The target is the bacterial small ribosomal subunit protein bS20.

Target sequence: MPNTKSAKKRARQAEKRRIRNRSIRSYTKTMVKKVIKGVDEGIPREELEARIRDAVKAIDKAVSKGVYHRNEGARRKSRLMAYVNKHYKPGEEAA

Starting nanobody, numbered sequentially along the chain like the target: QVQLVESGGGLVQPGRSLRLSCAASGYTIGGRNSAWYRQAPGKQRELVASIFSGGFTLYADSVKGRFTISRDNGKNTVYLQMNSLKPEDTAVYYCNVDLNEYWGQGTQVTVSS

Computed backbone of the complex, before any changes:
Amino acid sequence: MPNTKSAKKRARQAEKRRIRNRSIRSYTKTMVKKVIKGVDEGIPREELEARIRDAVKAIDKAVSKGVYHRNEGARRKSRLMAYVNKHYKPGEEAA
Amino acid sequence: QVQLVESGGGLVQPGRSLRLSCAASGYTIGGRNSAWYRQAPGKQRELVASIFSGGFTLYADSVKGRFTISRDNGKNTVYLQMNSLKPEDTAVYYCNVDLNEYWGQGTQVTVSS
């Protein structure tokens, strides 16, 4: 009896953790996508730098929460900057 | 006029170190992103390292642990310390400021085997 109740509790907790980790990963991907979209749209450099900072913070938080391994976090940040540097054709001014 | 003057390149033996410098004039580096790129013959230009206004740094996987980007705002200069150089690091290295806005002319680094 105790083993069965403990097993059910552990299964529910594992399921909730899995859902939360997926949500963190999804949020992180969304923040990265905002940078990519800004690059493609040629948004002002100040705004793009702010989006980059937010995406990097999200990646670092995902690493801190154990959603990404440390090496995976570093690789994702490197890929993001590679995209920016290859494709960002600076628009002139924000207005 | 904005000018970026790169220096510190040269011919070195594998395992040795070089320090690249990129001195800016007509533009203040400290509030903006700065980066180093490299381009080997027959390859596309690739990011080596980047440093943001807040001091946050990023590195290509191939150079992590060997190269260090830094910035001296008082000298308006960005550096790339390159340790444990390998023949694969042979390339023209370019300084970039303000997310692709300004580029230097490049400095050659050759690591002879």
């Amino acid at each position: 009896m105790p083993n069965t109740k403990s097993a059910k509790k552990r299964a529910r907790q594992a399921e909730k953790r899995r859902i939360r980790n997926r949500s963190i990963r999804s949020y992180t991907k969304t923040m990265v996508k905002k940078v990519i979209k800004g690059v493609d749209e040629g948004i002002p450099r100040e705004e793009l730098e702010a989006r980059i900072r937010d995406a990097v913070k999200a990646i670092d938080k995902a690493v801190s929460k154990g959603v990404y391994h440390r090496n995976e976090g570093a690789r994702r940040k490197s890929r993001l900057m590679a995209y920016v540097n290859k494709h960002y054709k600076p628009g002139e001014e924000a207005a | 006029q904005v000018q970026l003057v790169e220096s510190g390149g040269g011919l070195v033996q594998p395992g040795r170190s070089l320090r690249l410098s990129c001195a800016a004039s007509g533009y203040t580096i400290g509030g903006r992103n700065s980066a180093w790129y490299r381009q080997a013959p027959g390859k596309q230009r690739e990011l080596v390292a980047s440093i943001f206004s807040g001091g946050f740094t990023l590195y290509a996987d191939s150079v992590k642990g060997r190269f260090t980007i830094s910035r001296d705002n008082g000298k308006n200069t960005v550096y790339l310390q390159m340790n444990s150089l390998k023949p694969e690091d042979t390339a023209v290295y370019y300084c970039n400021v303000d997310l692709n806005e300004y580029w230097g002319q490049g400095t050659q680094v050759t690591v002879s085997s």

Nothing here is measured in a lab: every structure and every outcome is a computer prediction.

The first step is p.Phe52Ser, in the binder's CDR2 loop, and its predicted effect on binding is unfavorable. A large aromatic ring gives way to a small hydroxyl side chain, with much less surface to bury. Neither version docks reliably, so no particular contact can be blamed. The starting design remains the parent sequence, against which the next swap is compared.

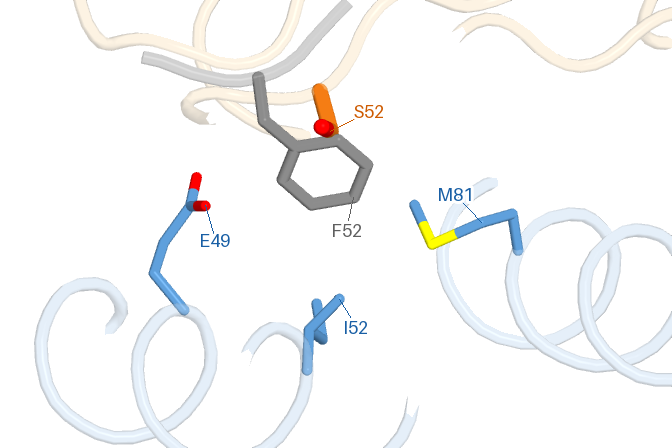
The p.Phe52Ser swap with target Glu49, Ile52 and Met81, showing the old side chain in gray, the new one in orange and target residues in blue. Only one of the repeated predictions is pictured each time, with dashes for its possible hydrogen bonds; some don't hold up in repeat predictions, and the text doesn't count them.

Here's the deal with the variant combining p.Phe52Trp, p.Ser53Lys and p.Tyr59Trp: it is predicted to bind worse. All three swaps enlarge CDR2 side chains, and one adds a positive charge. The placement stays uncertain and their effects can't be separated. None is kept.

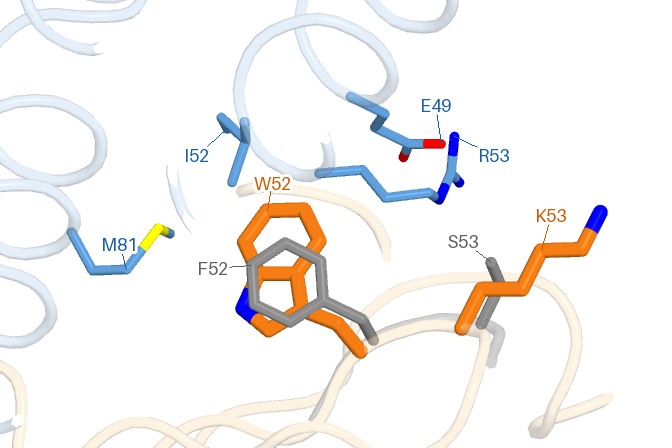
The p.Phe52Trp and p.Ser53Lys swaps with target Glu49, Ile52, Arg53 and Met81.

Next, p.Phe56Lys appears to impair predicted binding. It trades another CDR2 ring for a flexible, positively charged chain. The target is already rich in lysine and arginine, so repulsion is conceivable, but there is no dependable structure to check. The binder keeps Phe56.

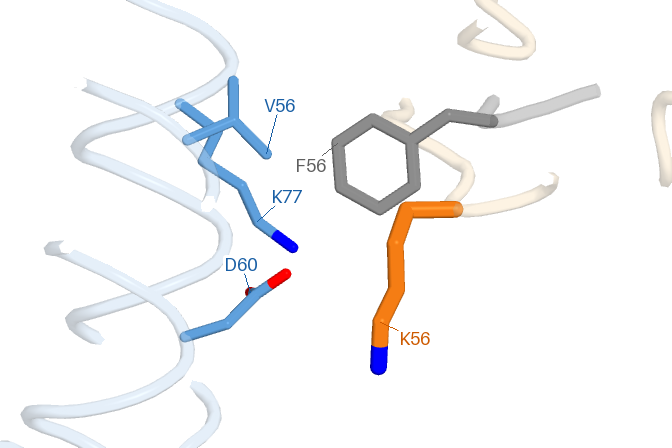
The p.Phe56Lys swap with target Val56, Asp60 and Lys77.

The variant with p.Gly30Ser, p.Ser34Ala and p.Gly54Thr probably binds worse, going by the prediction. The first two swaps sit in CDR1 and the third in CDR2. Replacing glycines limits the shapes a loop can take, though the unresolved docking leaves the cause open. The set is dropped.

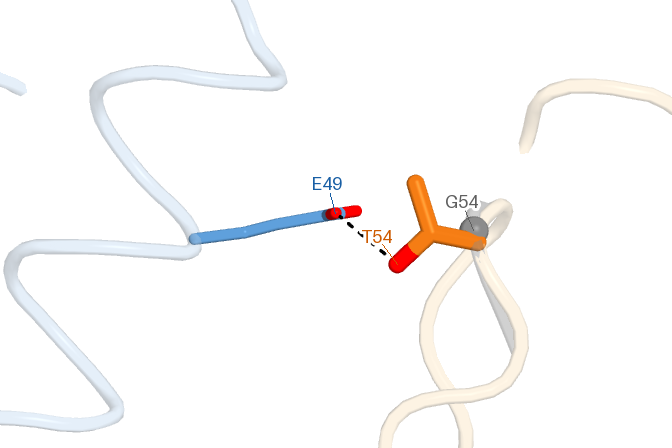
The p.Gly54Thr swap with target Glu49, with the old binder laid onto the new pose.

The binder bearing p.Phe56Asn, p.Leu99Val and p.Asn100Asp underperforms the parent sequence in the model. It loses hydrophobic surface in both CDR2 and CDR3, and gains a negative charge in CDR3. No trustworthy interface emerges to show which change matters, and the parent sequence stands.

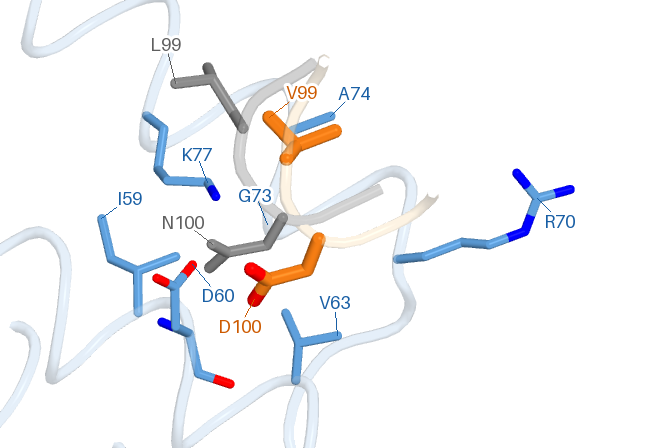
The p.Leu99Val and p.Asn100Asp swaps with target Ile59, Asp60, Val63, Arg70, Gly73, Ala74 and Lys77, with the old binder laid onto the new pose.

Set against the parent sequence, the combination of p.Ser53Asp, p.Phe56Lys and p.Asp98Gln is judged worse in predicted binding. It puts two opposite charges into CDR2 and takes an acid out of CDR3, still without a clear way to dock. The lysine has already fared poorly alone, so this says little about its companions. All three are discarded.

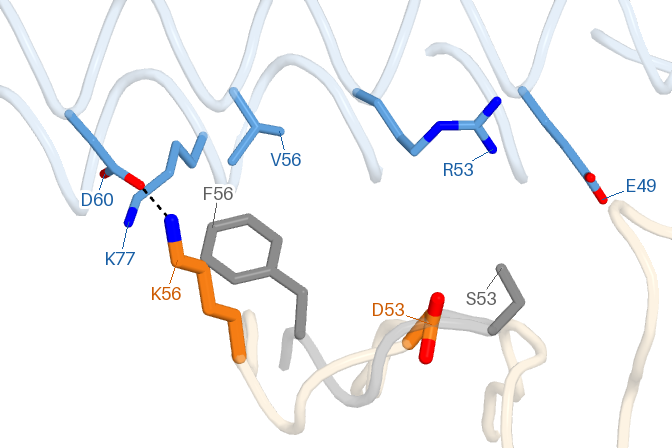
The p.Phe56Lys and p.Ser53Asp swaps with target Glu49, Arg53, Val56, Asp60 and Lys77.

For p.Arg32Tyr, p.Phe52Tyr and p.Asn100Ser together, the computed effect is unfavorable. Each loop gets one swap: CDR1 loses a positive charge, the CDR2 ring gains a hydroxyl, and a polar CDR3 side chain shrinks. There are no reliable contacts to explain the result, and nothing carries forward.

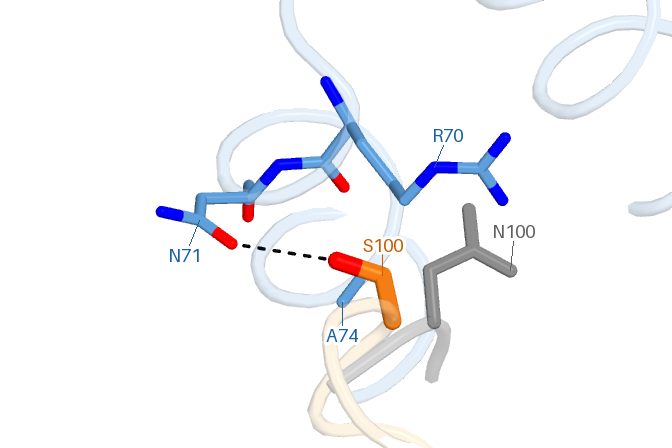
The p.Asn100Ser swap with target Arg70, Asn71 and Ala74, with the old binder laid onto the new pose.

With p.Ser50Thr, p.Leu58His and p.Asp98Gly, the story is weaker predicted binding. CDR2 gains a methyl group and exchanges a greasy leucine for a more polar ring, while CDR3 loses its aspartate. The binder's position remains in doubt, and these swaps are set aside.

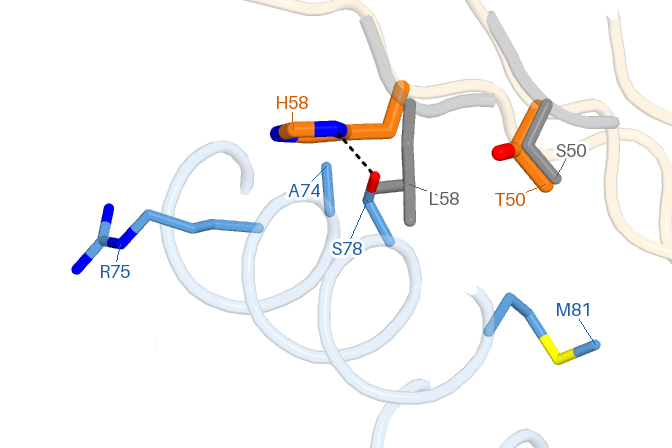
The p.Leu58His and p.Ser50Thr swaps with target Ala74, Arg75, Ser78 and Met81, with the old binder laid onto the new pose.

On its own, p.Asn100Thr appears to weaken modelled binding. Threonine keeps this CDR3 position polar but branches close to the backbone, which can restrict a turn. That is only a guess without a settled complex. The swap is not kept.

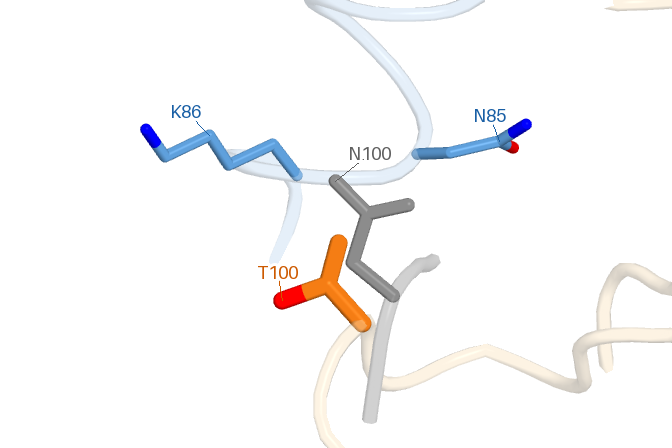
The p.Asn100Thr swap with target Asn85 and Lys86, with the old binder laid onto the new pose.

The p.Asn96Arg variant is expected to bind worse. A short neutral amide at the base of CDR3 becomes a long, positively charged side chain. Neither residue has a dependable target contact that would explain the drop, and the binder retains Asn96.

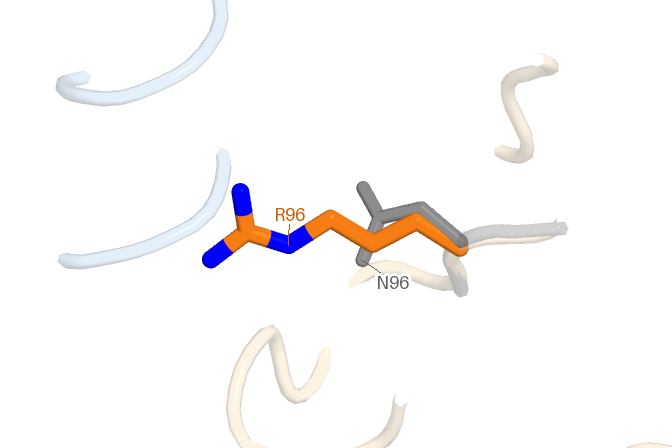
The p.Asn96Arg swap, with the old binder laid onto the new pose and no target residue close enough to draw.

The binder bearing p.Phe56Arg trails the parent sequence in predicted binding and is dropped. Docking is again uncertain. Lysine and arginine have now each done worse alone at this CDR2 position, which suggests that either the ring is useful or a positive charge is unwelcome.

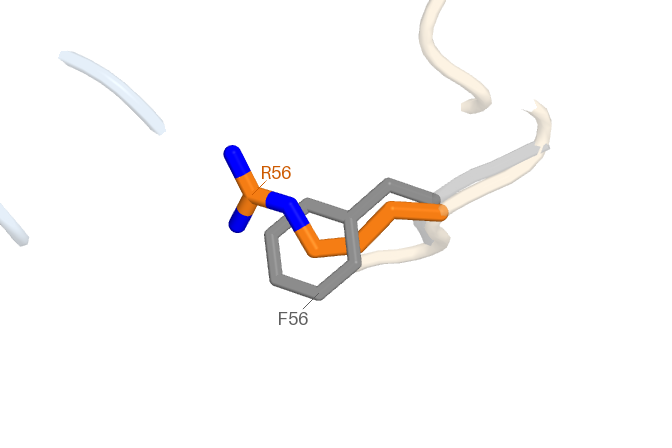
The p.Phe56Arg swap, with the old binder laid onto the new pose and no target residue close enough to draw.

Compared with the parent sequence, p.Phe52Ile is judged worse by the model. Isoleucine keeps this CDR2 position hydrophobic but replaces a flat ring with a smaller, branched shape. Greasiness alone may not be enough here, although no reliable structure backs that up. The phenylalanine stays.

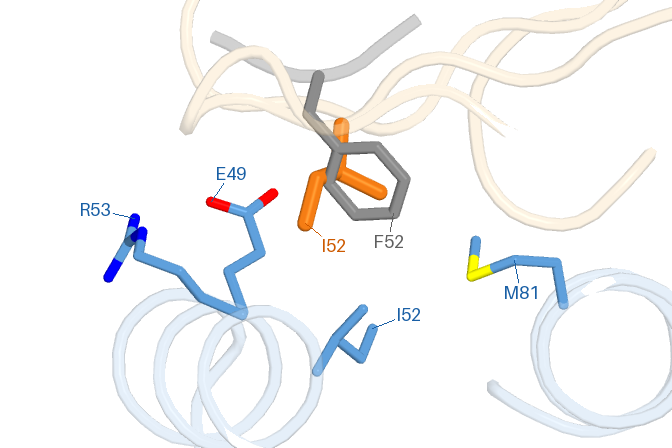
The p.Phe52Ile swap with target Glu49, Ile52, Arg53 and Met81.

The predicted effect of p.Leu99Gly is roughly neutral. Removing a whole CDR3 side chain makes little difference, but neither version has a settled interface, so this hardly tells us what the position could contribute. The parent sequence keeps its leucine.

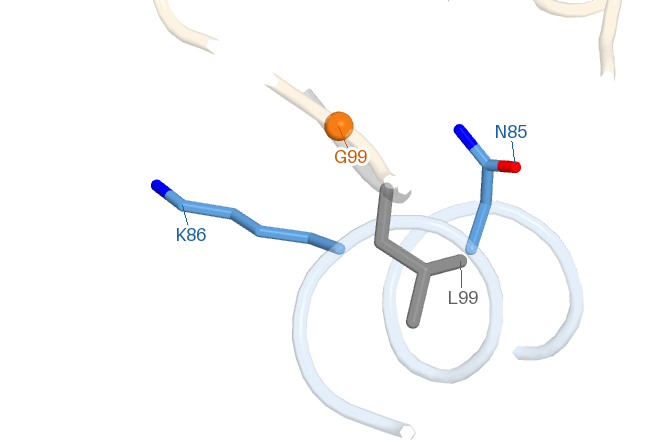
The p.Leu99Gly swap with target Asn85 and Lys86, with the old binder laid onto the new pose.

Here's how p.Asn100Gly fares: it is predicted to bind better. For the first time the binder docks with some confidence, and its Gly100 makes a backbone hydrogen bond to the target's Asn85. Glycine has no side chain and reaches backbone angles that other residues find costly, so it may let CDR3 turn snugly against the target helix. That fits the poorer result with threonine and is compatible with the mixed variants carrying serine or aspartate. This variant becomes the parent sequence.

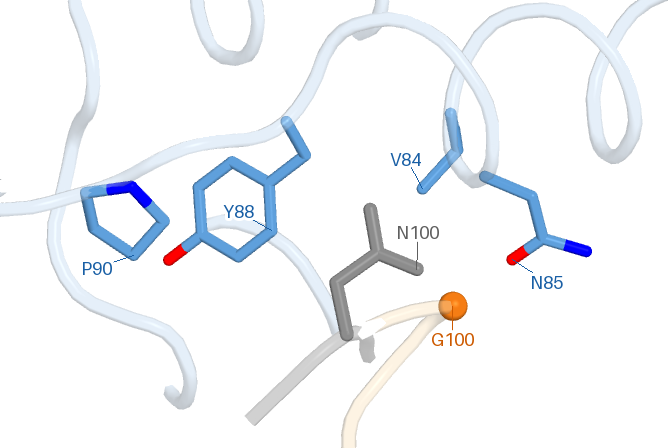
The p.Asn100Gly swap with target Val84, Asn85, Tyr88 and Pro90.

Together, p.Gly54Gln, p.Leu99Met and p.Glu101Ala appear to improve predicted binding. In CDR3, the binder's Leu99 rests against target Val84 and Tyr88, while the longer, more flexible Met99 keeps both and also reaches target Arg45 and Leu48. In CDR2, Gln54 just grazes target Glu49 and Arg53, where glycine has no consistent contact. Binder position 101 makes no lasting contact before or after.

Methionine filling out a mostly hydrophobic patch is an appealing explanation, but no variant isolates it. All three swaps join the parent sequence.

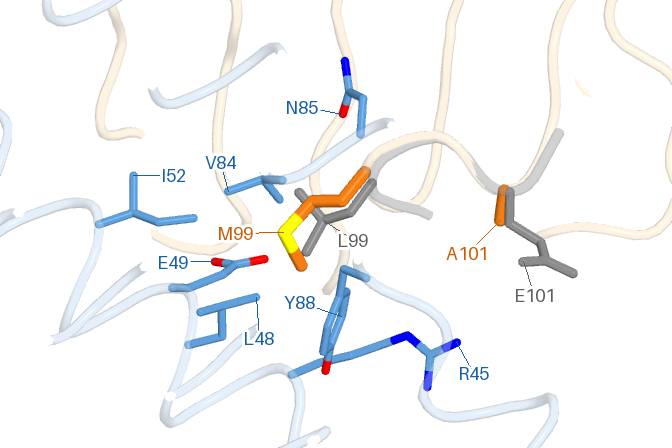
The p.Leu99Met and p.Glu101Ala swaps with target Arg45, Leu48, Glu49, Ile52, Val84, Asn85 and Tyr88.

The variant with p.Phe52Trp, p.Ser53Thr and p.Asp98Phe probably binds far worse, according to the model. In the parent sequence, the binder's Phe52 nestles against target Glu49, Ile52 and Met81. Its Ser53 hydrogen bonds to target Glu49, including through the backbone, and its Asp98 lies against target Arg45 in a salt bridge.

After the swaps, the binder no longer docks reliably. Tryptophan and threonine could crowd a close fit, and phenylalanine cannot supply the negative charge. Any of these could be responsible, and none is kept.

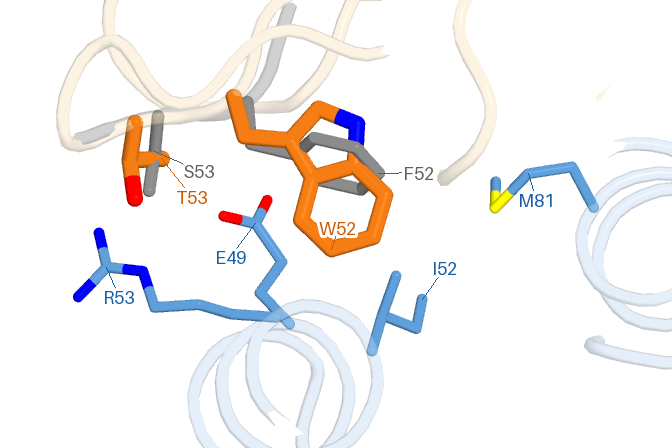
The p.Phe52Trp and p.Ser53Thr swaps with target Glu49, Ile52, Arg53 and Met81, with the variant laid onto the earlier design's pose.

The binder bearing p.Asn33Ala outperforms the parent sequence by a wide predicted margin. In CDR1, Asn33 makes a backbone hydrogen bond with target Glu49, whereas Ala33 only brushes that residue. The contacts don't explain so large a gain. Perhaps the smaller side chain lets neighboring loops settle better around Glu49, or avoids the cost of stripping water from an amide. Either way, a hydrogen bond in a model isn't automatically worth preserving. The alanine is carried forward.

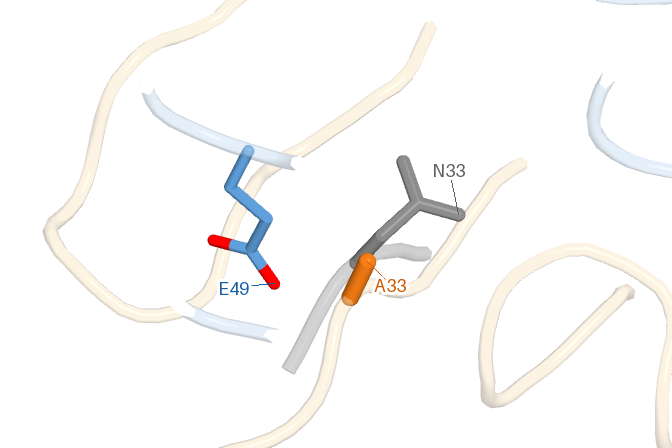
The p.Asn33Ala swap with target Glu49.

Held up against this new parent sequence, p.Asp98Pro is judged far worse in predicted binding. The CDR3 salt bridge to target Arg45 is gone, and the whole placement becomes uncertain. Proline also stiffens the backbone and removes its amide hydrogen, so loop shape may share the blame. Still, the variants with glutamine, glycine or phenylalanine here also do worse, albeit alongside other swaps, which is consistent with a need for the acid. The binder keeps Asp98.

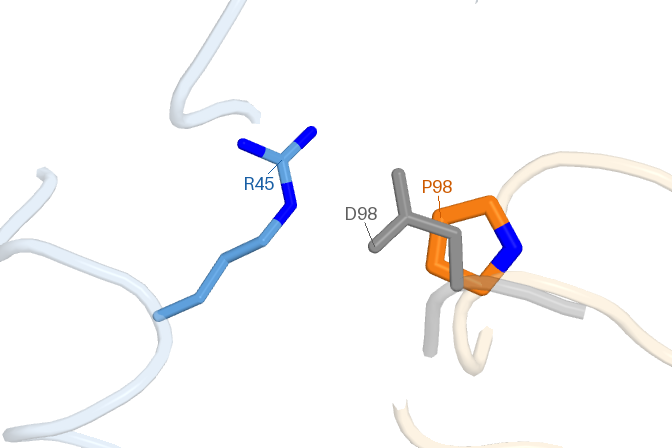
The p.Asp98Pro swap with target Arg45, with the variant laid onto the earlier design's pose.

For p.Tyr102Phe, the computed effect on binding is about nil. The swap removes a hydroxyl at the end of CDR3, and neither ring holds a consistent contact with the target, so there is presumably little to gain or lose. The tyrosine stays.

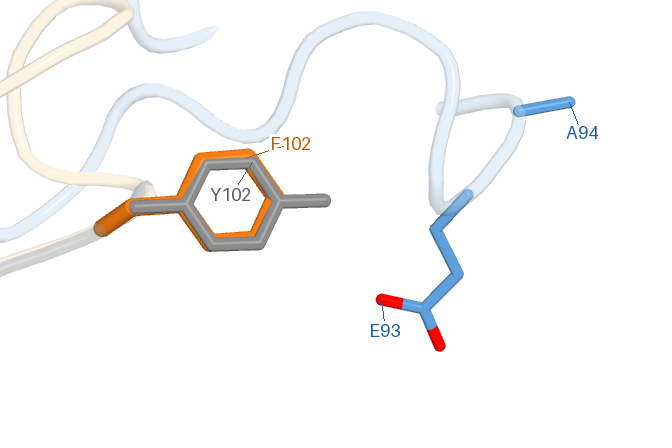
The p.Tyr102Phe swap with target Glu93 and Ala94.

The best design overall carries p.Asn33Ala, p.Gly54Gln, p.Leu99Met, p.Asn100Gly and p.Glu101Ala. It is predicted to bind far better than the starting nanobody, with moderate confidence in the modelled interface.

Final sequence: QVQLVESGGGLVQPGRSLRLSCAASGYTIGGRASAWYRQAPGKQRELVASIFSQGFTLYADSVKGRFTISRDNGKNTVYLQMNSLKPEDTAVYYCNVDMGAYWGQGTQVTVSS

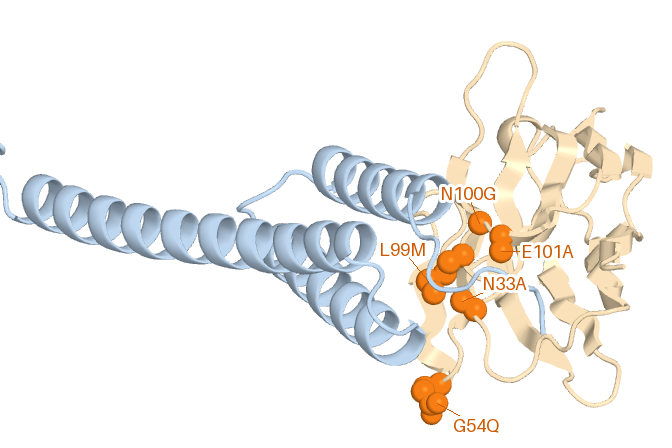
The whole final complex, with the target in pale blue, the binder in pale orange and the side chains that differ from the start as orange spheres.

So what does bS20 want from a binder? The predictions favor covering a largely helical surface with hydrophobic side chains, supported by well-placed polar contacts. In CDR2, that means Phe52 against target Glu49, Ile52 and Met81, Phe56 against target Arg53 and Val56, and Leu58 against target Val56 and Met81. The binder's small Ser53 hydrogen bonds to target Glu49, and a small alanine is preferred at binder position 33 nearby.

In CDR3, the predictions favor an acid at 98 for target Arg45 and a glycine at 100 for the backbone hydrogen bond to target Asn85. Between them, the long, hydrophobic Met99 spans target Arg45, Leu48, Glu49, Val84 and Tyr88, though its own contribution is unproven.

The binder's framework takes part too, at positions never varied here. Its Tyr37 hydrogen bonds to target Asn85, its Leu47 leans on target Met81, and its Asp61 touches target Ala74 while forming a salt bridge with target Lys77. Two like-charge pairings remain possible weak spots: binder Arg32 against target Arg45, and binder Lys64 near target Lys77.

The predictions argue against losing the binder's Asp98, replacing its Phe52, putting a positive charge at its position 56 or 96, or giving position 100 a side chain. The evidence is strongest at 98 and 100, since most of the other comparisons involve binders with no settled place on the target.